# Minibinder changes against an ACT domain-containing protein from Actinomycetota

Target sequence: MPQPRLRPARDPRAATHGGGPVSAGVLLHEHPGAVSVVRLPADAPDPTWARGEPLVCVARSAEELSVVCPAVAVPEVLPGPVQGPYAAFEVAGPLDSALTGVLAGLLRPLADGGISVFALSTFDTDWVLVPTGSTAPATAAWRAAGHEVEVLAV

Starting binder: GDAEIEAIVASLSDDPDFKEYAKWFIRKFAKNGIDLDKARQLYLDYSENYEKYPDDLDKLAEKYAAEQ

Structure prediction before any mutation:
């Protein structure tokens, strides 16, 4: 699910800064508001109620319909479990296309700290959802691992 | 048919999200020959107790149809 492009030509400057094409620390944007994750049956109606900021992600497989959306958008009368609330962290800024392991570099520090997460990748970036009660230790773990975290204004 | 299902669902709720999920469920059971009043009652139970129901609701509807 990470977004490797076709095998690009190596960036000589990236190679000289840290050896091969491995991930470096990234900037995370912590979005305001909370998101939730909902599970519905695989053939349930499209979740037109799932809308708003900072993120809507709808994944349908043969086994389930999984919906990520603002916590406030989740209907009270919904026949399926809801996980959350989560704070949403988005990998910001341009990433060197030769980088690998960006999501792994974000998840390892949290796993080492026993912090449960929900993670996903889009075409352009990665998102990590952290329980709202765990954002402080998650941010500390990320900063200790060399990442930066910026809290976005409302 | 669908008109009857729409009428049943409208009698249960004005909430469009509730109605959409109720219609989906009731159609599934009605397609298998389950009486509409039974399908309505099943949805009311399902909506509050979904964790006790199997993931494959089509198989459940077939099972209930075989029992009636």
């Amino acid at each position: 699910m990470p977004q490797p492009r076709l095998r690009p030509a190596r960036d000589p400057r990236a190679a000289t800064h840290g050896g091969g094409p491995v991930s470096a620390g990234v900037l995370l944007h912590e979005h305001p508001g909370a998101v939730s994750v909902v599970r519905l049956p695989a053939d349930a109606p499209d979740p037109t109620w799932a809308r708003g900021e900072p993120l809507v992600c709808v994944a349908r497989s043969a086994e389930e319909l999984s919906v990520v959306c603002p916590a406030v958008a989740v209907p009270e009368v919904l026949p399926g479990p809801v996980q959350g609330p989560y704070a949403a962290f988005e990998v910001a800024g341009p990433l060197d296309s030769a980088l690998t392991g960006v999501l792994a570099g974000l998840l390892r520090p949290l796993a080492d700290g026993g912090i449960s997460v929900f993670a996903l990748s889009t075409f352009d970036t990665d998102w990590v959802l952290v329980p709202t009660g765990s954002t402080a230790p998650a941010t500390a773990a990320w900063r200790a691992a060399g990442h930066e975290v910026e809290v976005l204004a409302v | 048919g669908d008109a009857e299902i729409e009428a049943i669902v409208a009698s249960l709720s004005d909430d469009p999200d509730f109605k959409e999920y109720a219609k989906w469920f009731i159609r599934k059971f009605a397609k298998n020959g389950i009486d509409l009043d039974k399908a309505r009652q099943l949805y009311l139970d399902y909506s509050e107790n979904y964790e006790k129901y199997p993931d494959d609701l089509d198989k459940l509807a077939e099972k209930y149809a075989a029992e009636q």

All structures, and all effects on binding, are computed rather than measured.

## Trial 1: D55F

The binder's D55, in a loop, forms a salt bridge with the target's R39. With D55F, the binder is predicted to underperform the starting design. F55 packs against target R39, L40, P41 and E64, and binder W24 and Y46 gain hydrogen bonds, but these additions apparently do not repay the lost charge pair.

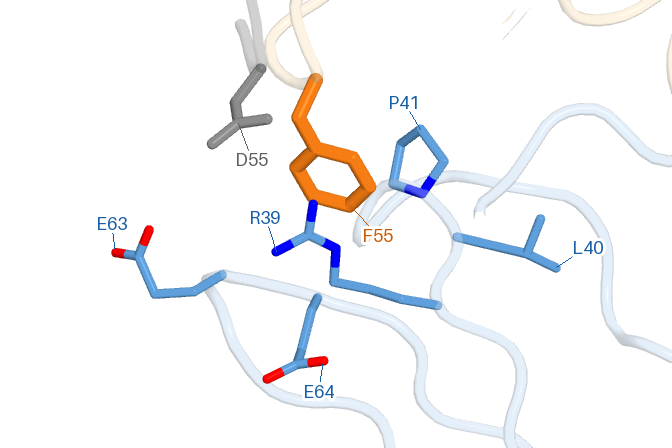
D55F near target R39, L40, P41 and E64, with the old side chain gray, the new one orange and target residues blue. Each close-up shows one of several predicted models, with close polar atoms joined by dashes; the text goes by what most predictions agree on, which may be fewer bonds.

## Trial 2: L57V

Binder L57, in helix 4, has no lasting contact with the target. Swapping in valine is expected to leave a much weaker binder. No reliable bound arrangement emerges. A shorter, β-branched side chain may disturb the helix or the binder's own packing.

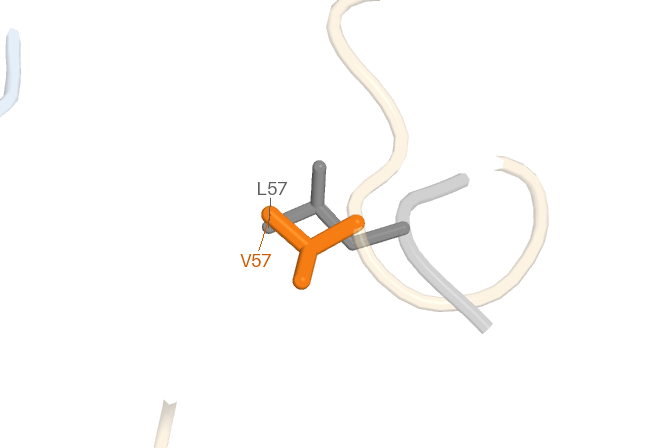
L57V laid onto the earlier design's pose, with no target residue close enough to draw.

## Trial 3: Y43N

Binder Y43, in helix 3, only grazes target P79. The Y43N variant loses predicted affinity. N43 stays clear of the target, so the ring's light contact, or its support of neighboring binder residues, may matter.

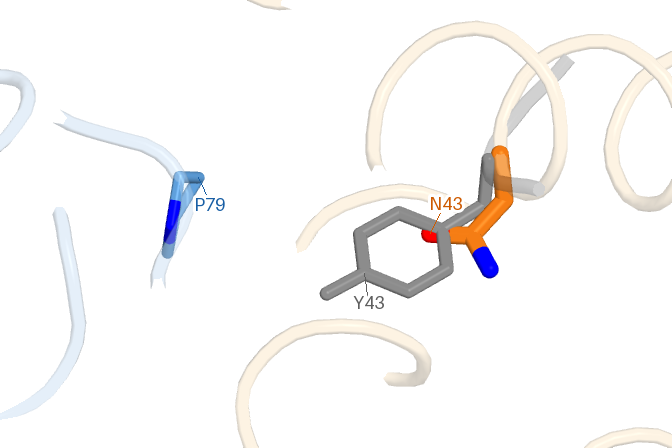
Y43N beside target P79.

## Trial 4: Y21N

From helix 2, binder Y21 rests against target L40, P45, L78 and P79 and hydrogen-bonds to W49. If Y21N is introduced, binding is predicted to weaken sharply. The binder's placement becomes uncertain, probably because a small amide cannot fill this largely nonpolar site.

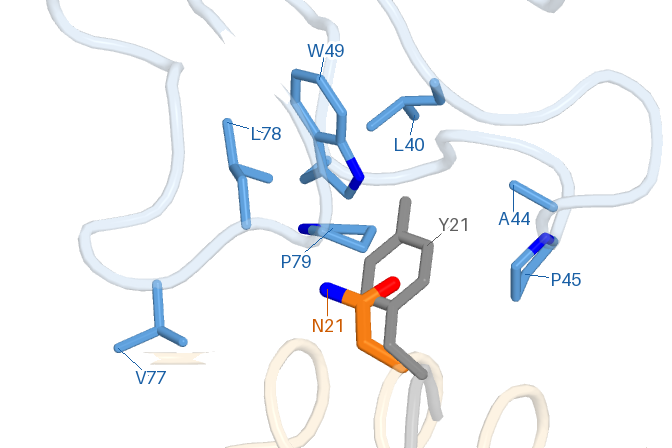
Y21N among target L40, P45, W49, L78 and P79.

## Trial 5: D17V

Binder D17, in helix 2, lies against target W49 and P75. D17V is computed to be favorable for binding and becomes the current lead. V17 keeps these contacts and reaches target V77. Removing a charge from this nonpolar patch plausibly helps.

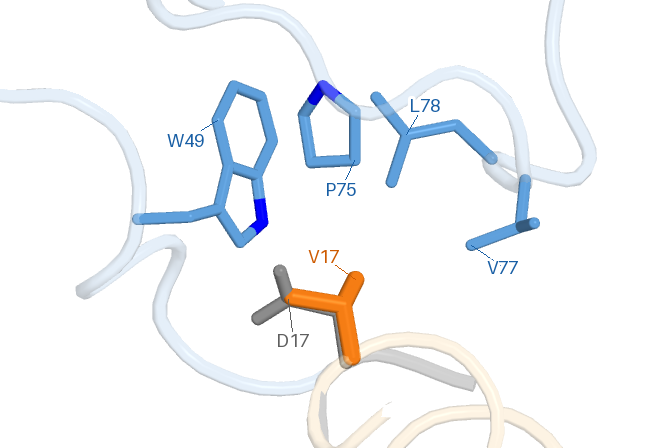
D17V beside target W49, P75 and V77.

## Trial 6: V17M, W24F and Y50N

Binder V17 touches target W49, P75 and V77. W24, in helix 2, covers target P41, D43, A44 and P45, while Y50, in helix 3, covers P79, G80 and P81. They hydrogen-bond to the backbones of D43 and G80, respectively. With all three changes, the binder is predicted to fall far short of the current lead.

M17 loses V77, F24 keeps its packing but cannot donate the hydrogen bond, and N50 retains only packing on G80. Any of these losses could contribute.

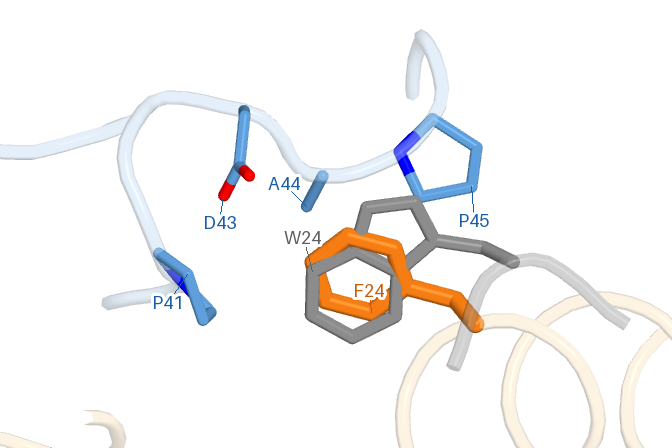
W24F against target P41, D43, A44 and P45.

## Trial 7: S47V

Binder S47, in helix 3, brushes target P79. Swapping in valine is expected to make a stronger binder, and this variant becomes the current lead. V47 packs against target V77, a nonpolar partner that likely suits it better than it does a hydroxyl.

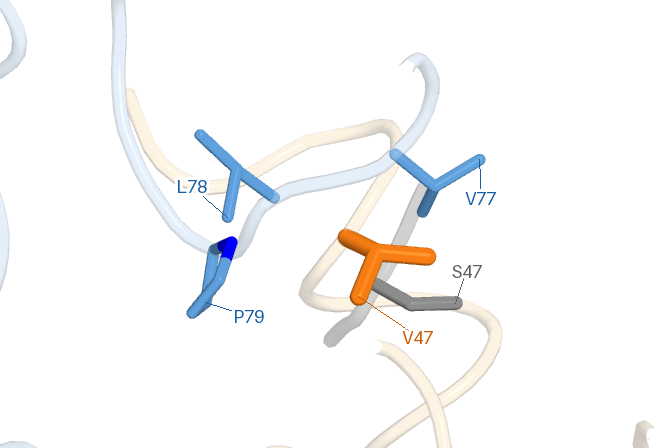
S47V near target V77, L78 and P79.

## Trial 8: D58M

Binder D58, in helix 4, sits near target D43, another negative charge. The D58M variant loses predicted affinity. M58 makes no regular target contact. Binder W24 gains target P79 and L57 gains P41, while Y50 loses P79. Relieving the repulsion might have been expected to help, and the contacts offer no clear explanation.

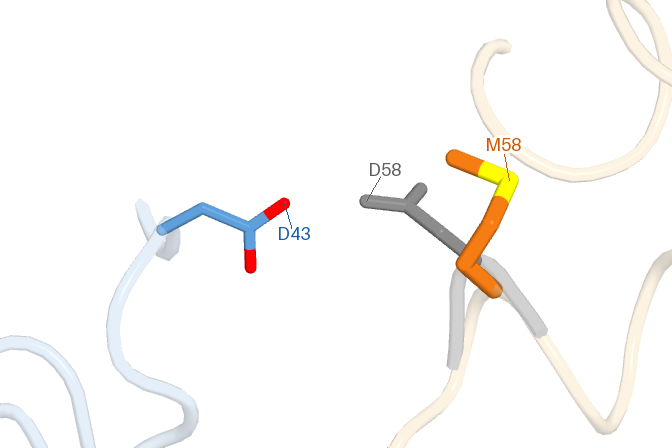
D58M near target D43.

## Trial 9: D45Y

Binder D45, in helix 3, does not engage the target. If D45Y is introduced, modelled binding weakens greatly. Y45 also stays off the target. Binder V47 loses target V77, although Y46 and P54 gain hydrogen bonds to target P79 and R39. An indirect shift in how the binder sits is possible, but the size of the loss is unexplained.

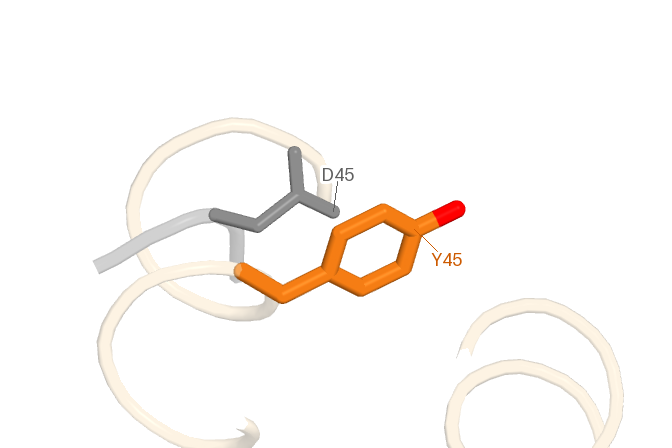
D45Y, with no target residue close enough to draw.

## Trial 10: V17N, E48K and K63L

Binder V17 now touches target W49 and P75, whereas E48 (helix 3) and K63 (helix 4) make no sustained target contact. Together, the changes are predicted to be favorable for binding, and all three pass into the current lead.

N17 keeps the same partners, and K48 and L63 remain off the interface. Binder Y21 gains target A44 and W24 gains P79, while Y50 loses P79. Closer seating of helix 2 may explain the gain, which cannot be assigned to any one change.

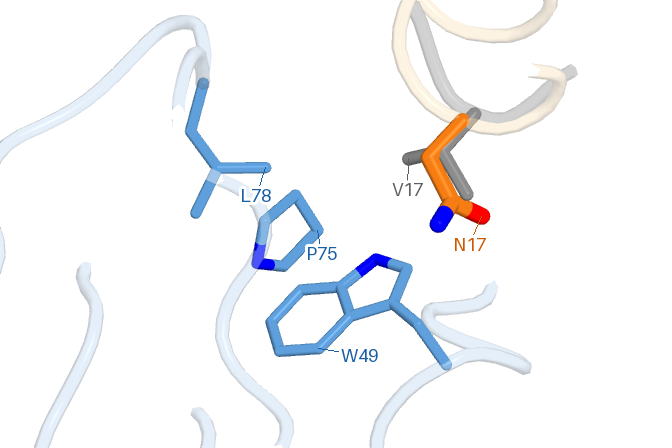
V17N beside target W49 and P75.

## Trial 11: Y46F

Binder Y46, in helix 3, packs against target P79. With Y46F, the binder is predicted to underperform the current lead. F46 still meets P79, but binder W24 no longer does. In this setting, the hydroxyl may help position the surrounding side chains.

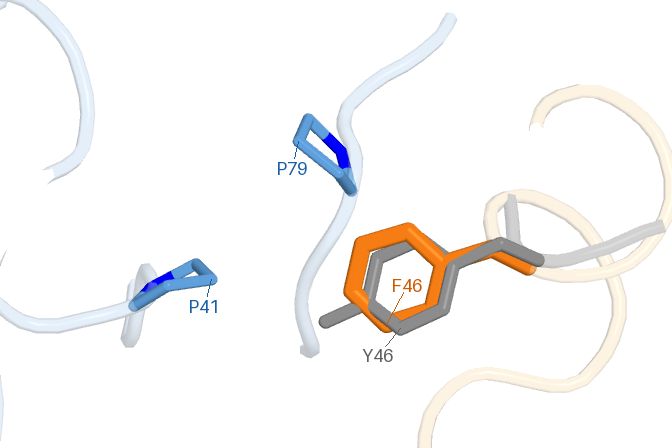
Y46F near target P41 and P79.

## Trial 12: N17V, Q41E and D55F

Binder N17 lies on target W49 and P75, Q41 in helix 3 is off the interface, and D55 pairs with target R39. Swapping in all three is expected to leave a weaker binder.

V17 keeps the same partners, E41 adds none, and F55 trades the salt bridge for packing on target R39, L40 and P41. Binder Y21 loses target A44 but gains a hydrogen bond to the P45 backbone. The result echoes trial 1, although D55F is not isolated here.

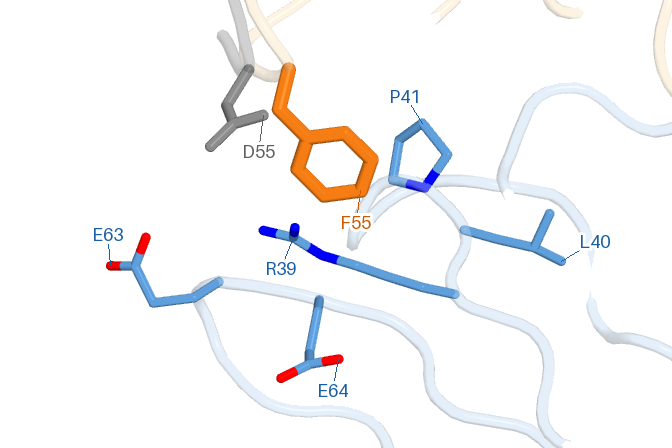
D55F near target R39, L40 and P41.

## Trial 13: K19Q

Binder K19, in helix 2, has no persistent target contact. The K19Q variant roughly keeps its predicted affinity, and the current lead stands. Q19 is equally uninvolved, which suggests that this charge matters little.

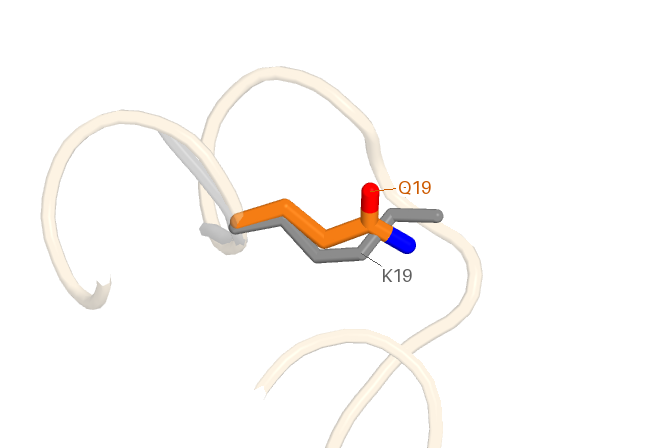
K19Q, with no target residue close enough to draw.

## Trial 14: Y46F, D55F and Y64F

Binder Y46 contacts target P79, D55 pairs with R39, and binder Y64, in helix 4, is off the interface. If all three become phenylalanine, binding is predicted to stay about the same, so the changes are not carried forward.

F46 retains P79, F64 adds no contact, and F55 spreads across target R39, L40, P41, G80 and P81. Binder V47 gains target L78 and L57 gains P41. This broader packing may offset the costs that Y46F and D55F showed separately.

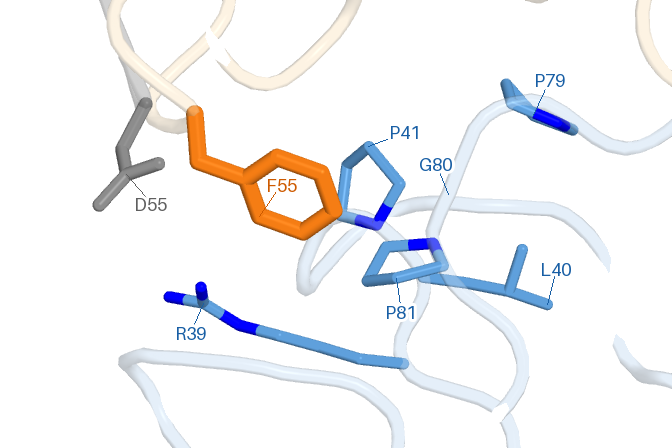
D55F among target R39, L40, P41, G80 and P81.

## Trial 15: E20Q, Y21Q and W24R

In helix 2, binder E20 touches target P45, while Y21 and W24 cover the proline-rich surface and hydrogen-bond to W49 and the D43 backbone. Together, the changes are computed to be highly unfavorable for binding. No dependable complex is obtained. Replacing both rings with flexible polar chains probably dismantles the central packing, though individual effects cannot be separated.

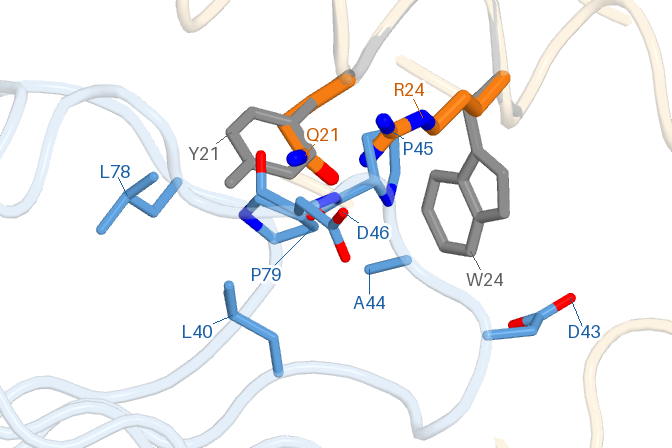
Y21Q and W24R laid onto the earlier design's pose, near target L40, D43, P45, L78 and P79.

## Trial 16: K28Q

Binder K28, in helix 2, forms a salt bridge with target D43. With K28Q, the binder is predicted to perform far below the current lead. Q28 still hydrogen-bonds to D43, so the positive charge appears to be what counts, perhaps also by offsetting nearby binder D58.

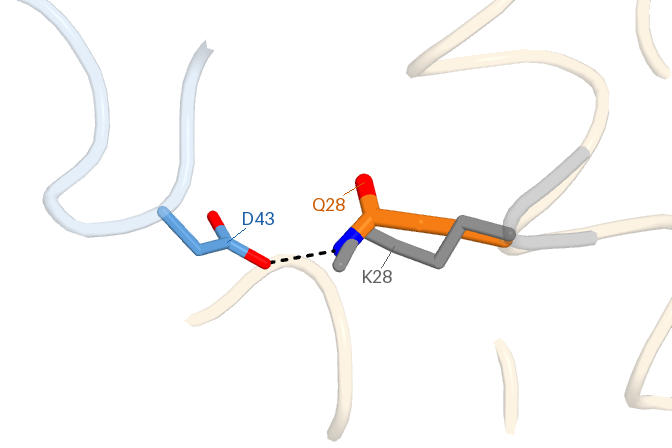
K28Q beside target D43.

## The best design and what the target wants

The best design, from trial 10, carries D17N, S47V, E48K and K63L. It is predicted to bind far better than the starting design, with a confidently modelled interface.

Final binder: GDAEIEAIVASLSDDPNFKEYAKWFIRKFAKNGIDLDKARQLYLDYVKNYEKYPDDLDKLAELYAAEQ

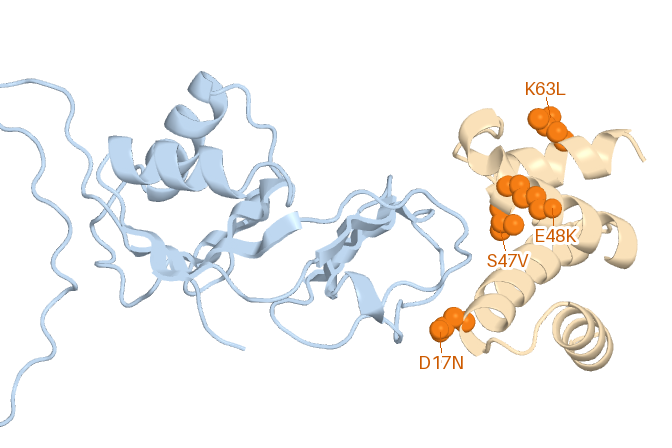
The final complex, with the target pale blue, the binder pale orange and side chains that differ from the start as orange spheres.

The predictions favor aromatic side chains against the target's proline-rich loops. Binder Y21 is central, spanning target L40, A44, P45, W49, L78 and P79 and hydrogen-bonding to W49. W24 covers the P41–P45 stretch, while Y46 and Y50 line P79–P81. Both W24 and Y50 were changed only in combinations, so their individual importance is less certain.

Around these rings, the predictions favor valine at binder position 47, which joins F18 against target V77, and a compact, uncharged residue at 17, facing W49 and P75. They also favor complementary charges: K28 for target D43 and, less strictly, D55 for R39.

Changes to avoid include small polar replacements for Y21 or Y43, neutralizing K28, and Y46F on its own. L57V, D45Y and D58M also lower predicted binding, so a residue with no target contact, or an apparently repulsive one, is not necessarily free to change.